How does a small helical protein grip a surface where oily side chains lie among charged ones? It has to cover the former without leaving the latter short of polar partners. Here the surface belongs to a Tify domain-containing protein from Acorus, and the binder is a 73-residue minibinder.

Target: MRQTGSNSGLRFEREKMGSEPSEKTASDGLNLNVKTLLSTGLLEGISVRYIHHGRNKELPGIIKGVDYCCGCTECNFNQVFSARKFEAHAGSKSSHSNNHIFLKNGKSLHNVVKKLGDLSLESIGEVIEGVIGERPNFECYEAWKDEALESV

Starting binder: NELERLLREYLRLREQDFLIAYYYITLLQQAAKKGESKETKKYIARLKKEYQKAISPVEKGLREVRAKIRALQ

Predicted structure:
Amino acid sequence: MRQTGSNSGLRFEREKMGSEPSEKTASDGLNLNVKTLLSTGLLEGISVRYIHHGRNKELPGIIKGVDYCCGCTECNFNQVFSARKFEAHAGSKSSHSNNHIFLKNGKSLHNVVKKLGDLSLESIGEVIEGVIGERPNFECYEAWKDEALESV
Amino acid sequence: NELERLLREYLRLREQDFLIAYYYITLLQQAAKKGESKETKKYIARLKKEYQKAISPVEKGLREVRAKIRALQ
């Protein structure tokens, strides 16, 4: 690990590009959001459900790339939607789709990203698998890693 | 047992791999968008070096654990 913080609560730090061309800036956790996490392929093929409890809206799906393959009876996994379109397809007008897309373990994708962003060396053992509640798609992730490193 | 221990170690190393790669790759991609100034090129080169230094022991560990798992099968 390049930049390590203090001994207590060691974390990977996010560096800001800007004021110091070759140096790290303020200490940050991982710069992780749902779309970026999905783009790594780590969650490829994982089942989700859109759920909006206040509006009784529910829709099954599967993560495909940064989008969702809808599993309702009409779509039967033949239609792919962005997060906003998946939410609209469920009949919801919410503006926070990632708070309403859940993994099988009951965590929303928003919560998953927040939990992964707070990981430290001492909590790595509680594990990405523990946060998402199932085994990640490491094969798809490795393909993304190889491609991403070649393009920079 | 030994296989169970190795599978847990493999998963731990994969998680370290993800956290390190995600951190550095996102920084590299952000830097690449800033253009090709001397300062940006130096920063990218430094990030690549730091990435290799951080990831090398994890990748070595993964190779070793995979070899041990294969030896038990």

All structures and outcomes here are computed, with no experiment behind them. Each variant mutates the working design, the best binder so far, and is compared with it.

What would you expect from E15I and T26H, both in the binder's first helix?

Prediction: Expect weaker binding. Binder E15 lies against target V127 and I128 and hydrogen-bonds to the I128 backbone, while T26 only grazes target T36. The variant cannot be placed reliably, so the responsible mutation is unclear.

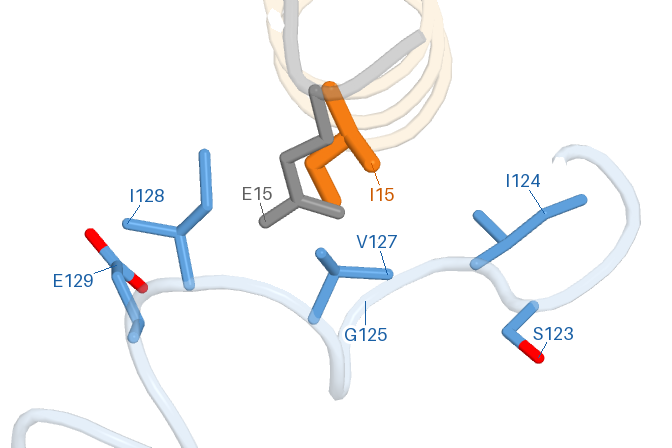
E15I near target V127 and I128, with the old side chain gray, the new one orange and target residues blue. The close-ups each come from a single predicted structure, whose polar contacts are dashed; some don't hold up in repeat predictions, and the text doesn't count them.

What are K34R and Y43H, one in each helix, likely to do to binding?

Prediction: Likely little. Both original residues rest on target M17. Afterward, R34 just brushes it and H43 skims target E15, suggesting that these loop contacts contribute little.

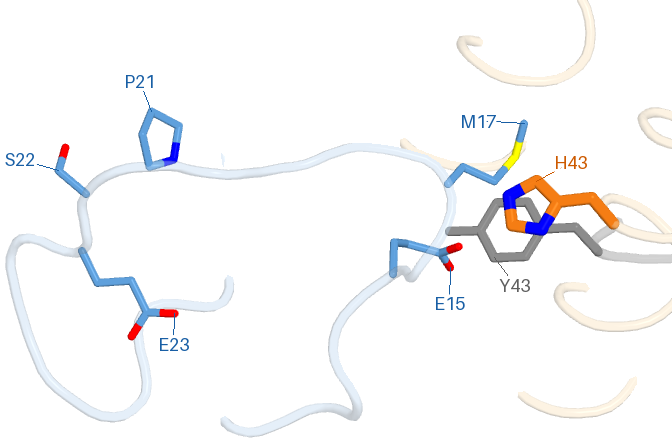
Y43H near target E15 and M17.

Is binding preserved with E15M and Y22V?

Prediction: Preserved and greatly improved. Binder M15 gives up glutamate's hydrogen bond but reaches target L116, L119 and E126 as well as V127 and I128. A flexible, uncharged chain plausibly suits this oily patch. V22 touches target L30, replacing tyrosine's contacts with N31, L32, T36 and T40. The binder shifts, and its E59 loses a salt bridge to target K145. The mutations share the credit, and both enter the working design.

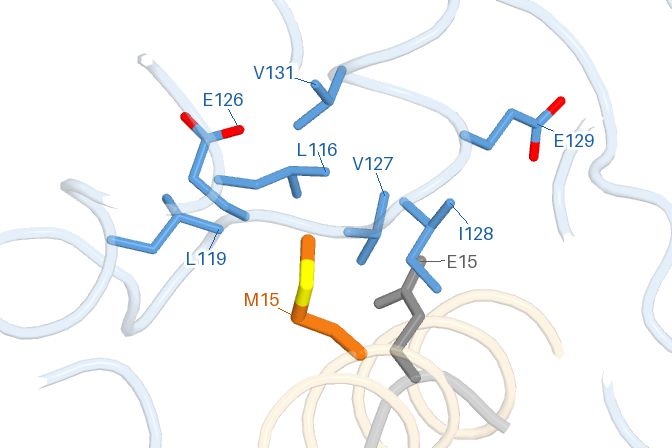
E15M among target L116, L119, V127 and I128.

True or false: A32K would boost affinity.

Prediction: False; affinity stays about level. Binder A32 has no lasting partner, whereas lysine reaches target V152 and hydrogen-bonds to the S151 backbone. Such peripheral contacts may be too exposed to add much.

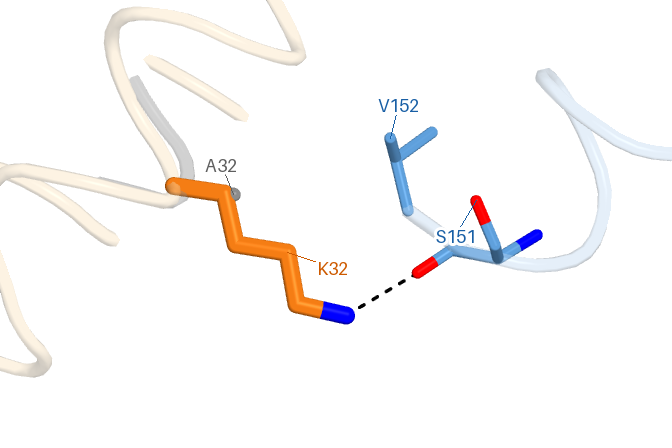
A32K near target S151 and V152.

How does R14L compare with the working design?

Prediction: It probably underperforms by a wide margin. Binder R14 lies against target F138 and forms a salt bridge with E142. Leucine keeps the F138 contact but offers the acid nothing, a likely cause of the drop.

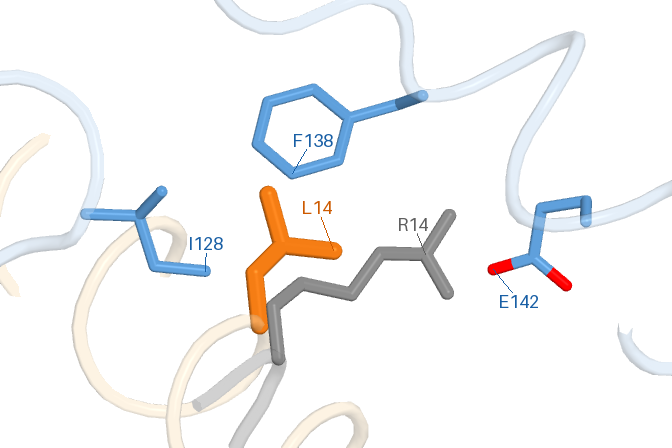
R14L near target F138 and E142.

What is the net effect of D17M with E59I?

Prediction: A large loss in binding. Binder D17 hydrogen-bonds to target Y141 and pairs with K145, which binder E59, in the second helix, only grazes. Removing both acids may leave that lysine unpartnered, but the variant has no dependable placement to confirm this.

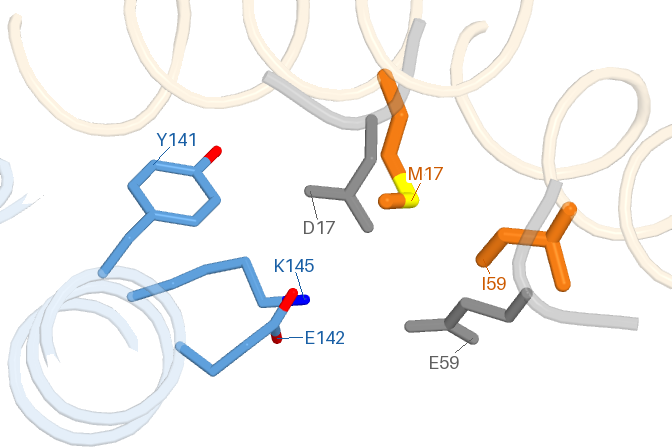
D17M and E59I near target Y141, E142 and K145.

What would you expect from D17T alone?

Prediction: Expect weaker binding. Threonine keeps the hydrogen bonds to target Y141 and removes a like-charge clash with E142, but loses the K145 salt bridge as the binder shifts. The charge pair appears worth more than the relief from repulsion.

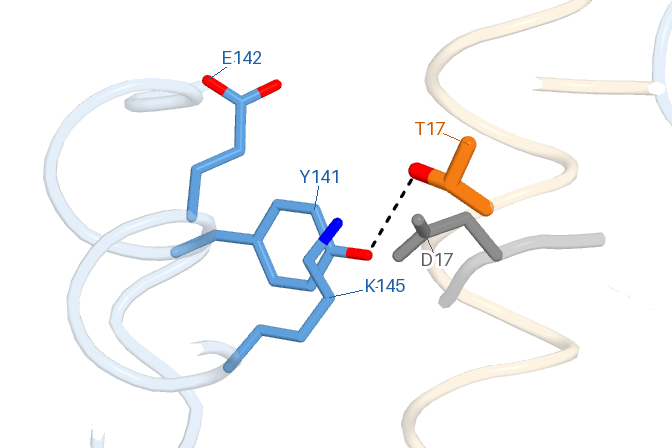
D17T near target Y141, E142 and K145.

What is F18A likely to do?

Prediction: Likely diminish binding sharply. Binder F18 sits among target L37, L42, L116, I128 and Y141. Alanine reaches only Y141, presumably leaving this hydrophobic pocket underfilled.

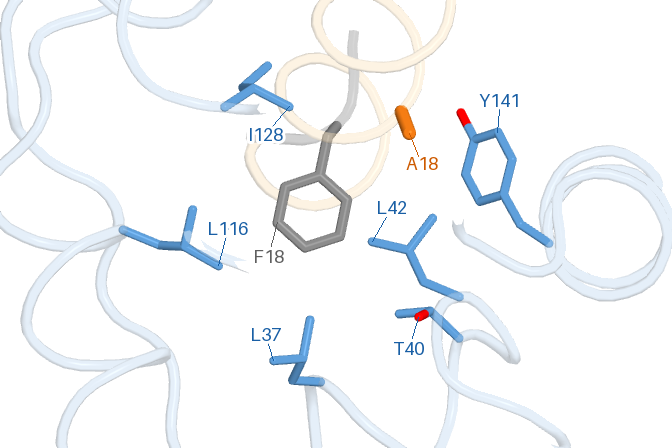
F18A among target L37, L42, L116, I128 and Y141.

Is binding preserved with R14Y?

Prediction: No, it is reduced, though less than with leucine. Tyrosine lies against target F138, Y141 and E142 and hydrogen-bonds to E142. A neutral polar group seems to replace arginine's salt bridge only in part.

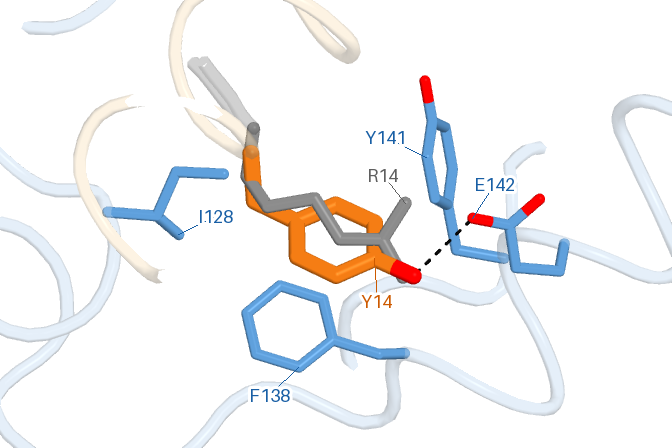
R14Y near target F138, Y141 and E142.

True or false: R8A with F18K would boost affinity.

Prediction: False; affinity falls steeply. Binder R8 loses only a glancing contact with target V127. K18 leaves the pocket's leucines, lying against target F138 and Y141 and pairing with E142. The vacated pocket is the likelier cause, as with alanine, though the mutations come together.

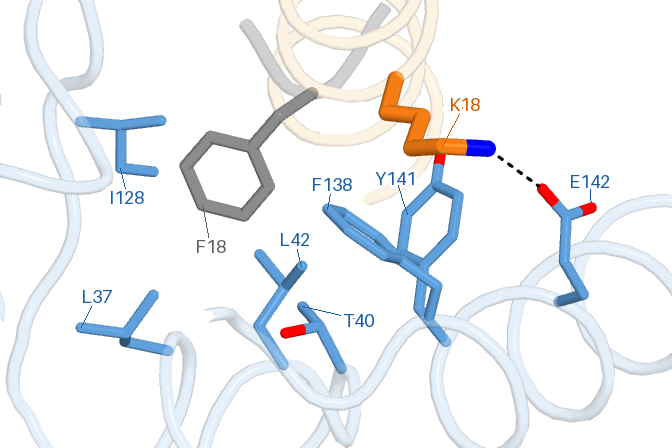
F18K near target L37, L42, F138, Y141 and E142.

How does A21Y compare with the working design?

Prediction: It probably underperforms badly. Binder A21 tucks against target K145, and with tyrosine no reliable complex emerges. There may be no room for a ring where these helices meet.

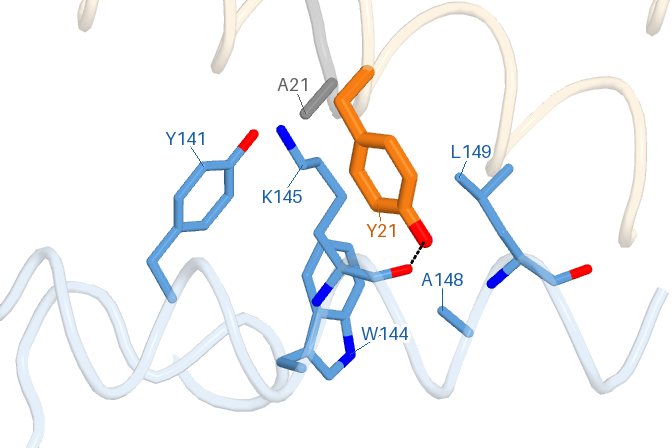
A21Y near target Y141, W144 and K145.

What is the net effect of F18W?

Prediction: A net gain in binding. Tryptophan retains target L37, L42 and Y141 while losing L116 and I128. It adds a hydrogen bond to T40, and its backbone bonds to Y141. The binder resettles, bringing its M15 against target L42, I124, I128 and F138. A ring that can also donate a hydrogen bond seems to suit an oily pocket with a polar edge. W18 joins the working design.

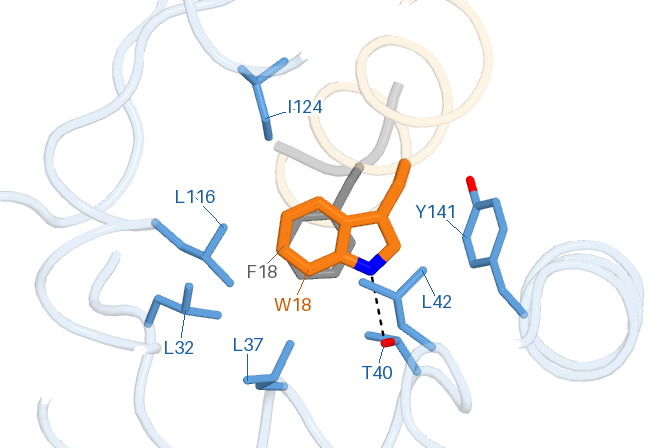
F18W among target L37, T40, L42 and Y141.

What would you expect from E50N, in the second helix?

Prediction: Expect roughly unchanged binding. Binder E50 forms a salt bridge with target R14; asparagine instead hydrogen-bonds to target E15, as binder Y23 and Y24 now do too. This loop seems to accept either polar arrangement.

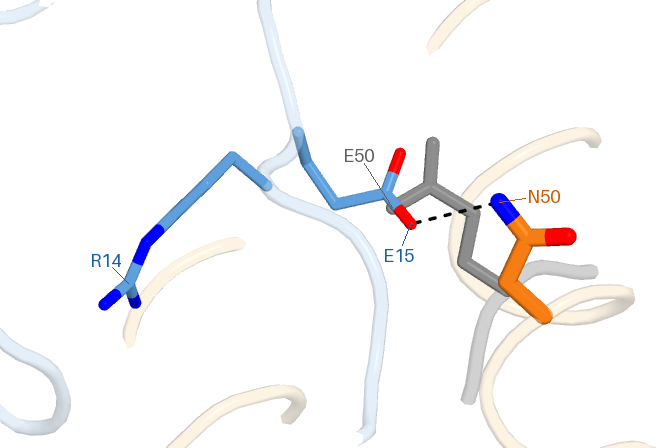
E50N near target R14 and E15.

What are Q16M and K48R likely to do?

Prediction: Likely diminish binding. Binder M16 keeps contact with target L121 and adds I124, but loses glutamine's hydrogen bond to the L121 backbone. R48 keeps lysine's contacts with target V152 and adds a bond to the L149 backbone. The lost hydrogen bond may matter, but neither mutation is tested alone.

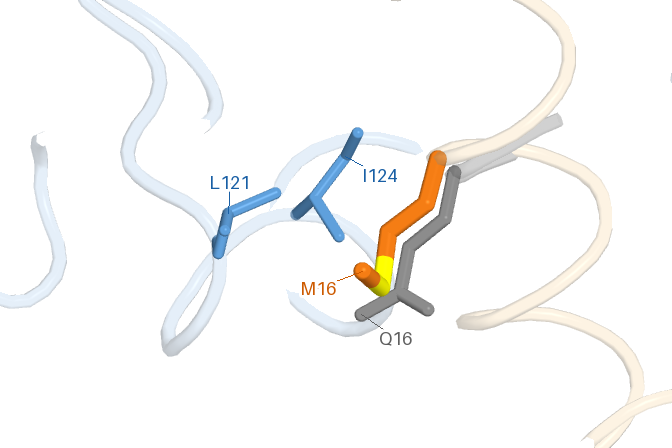
Q16M near target L121 and I124.

Is binding preserved with I20V?

Prediction: Yes, essentially preserved. The shorter side chain loosens its hold on target F12 and L121, while binder K53 gains a salt bridge to target E15. Either the lost packing is minor or the new pair offsets it.

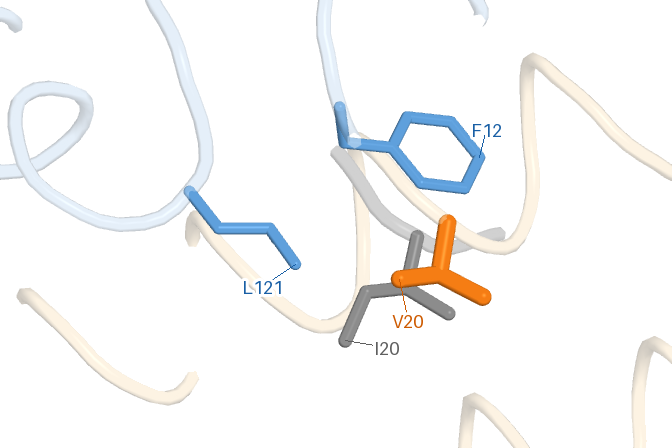
I20V near target F12 and L121.

True or false: restoring two starting residues, through M15E and W18F, would boost affinity.

Prediction: False; affinity drops a long way. Binder E15 touches only target L119, losing methionine's four hydrophobic partners. F18 still occupies the pocket but lacks the T40 hydrogen bond. Both probably contribute, and since V22 remains, it seems insufficient to account for the earlier gain by itself.

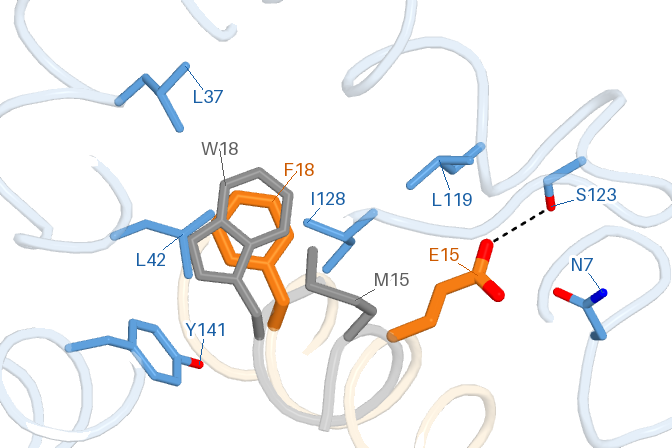
M15E and W18F near target L37, L42, L119, I128 and Y141.

How does L11I compare with the working design?

Prediction: It probably matches it. Binder L11 touches target I128 and F138, and isoleucine keeps only F138. This position apparently tolerates a differently branched hydrophobic side chain.

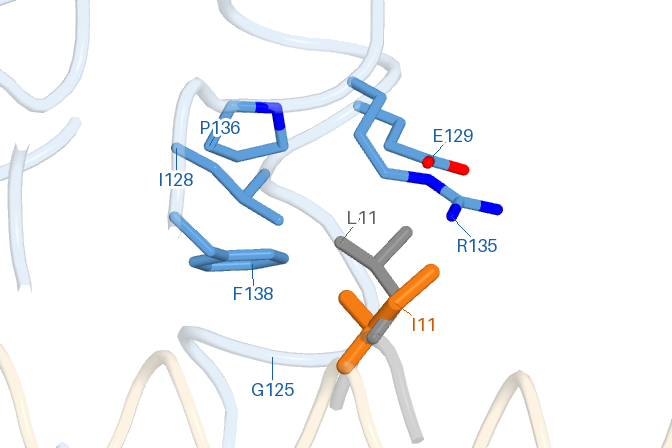
L11I near target I128 and F138.

The best design overall carries E15M, F18W and Y22V, and is predicted to bind far better than the starting binder.

Final binder: NELERLLREYLRLRMQDWLIAVYYITLLQQAAKKGESKETKKYIARLKKEYQKAISPVEKGLREVRAKIRALQ

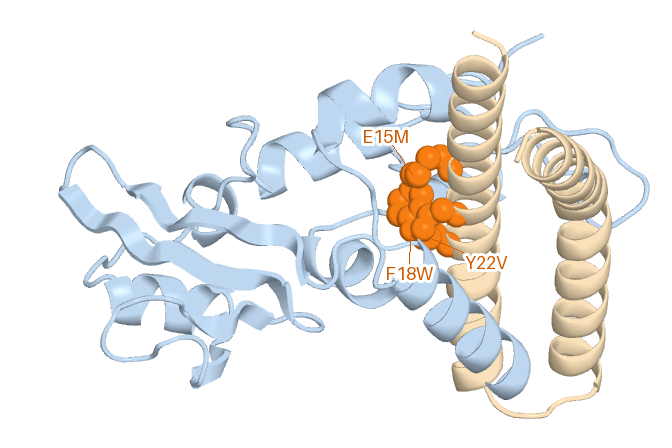
The final complex, with the target pale blue, the binder pale orange and side chains that differ from the start as orange spheres.

So what does this target want? The predictions favor an interface carried by the binder's first helix. Position 18 calls for a large aromatic residue against target L37, L42 and Y141, preferably tryptophan, which also bonds to T40. At position 15, methionine fits the oily patch around target I124 and I128, although it is only seen alongside V22. Beside this core, the favored charges are binder R14 facing target E142 and binder D17 facing target K145. Alanine suits the close approach at position 21, and Q16 with K48 is favored over the methionine and arginine pair.

The predictions argue against shrinking or charging position 18, neutralizing 14 or 17, and putting a bulky ring at 21. They leave more freedom at 11, 20, 32, 34, 43 and 50, where the mutations tried make little difference.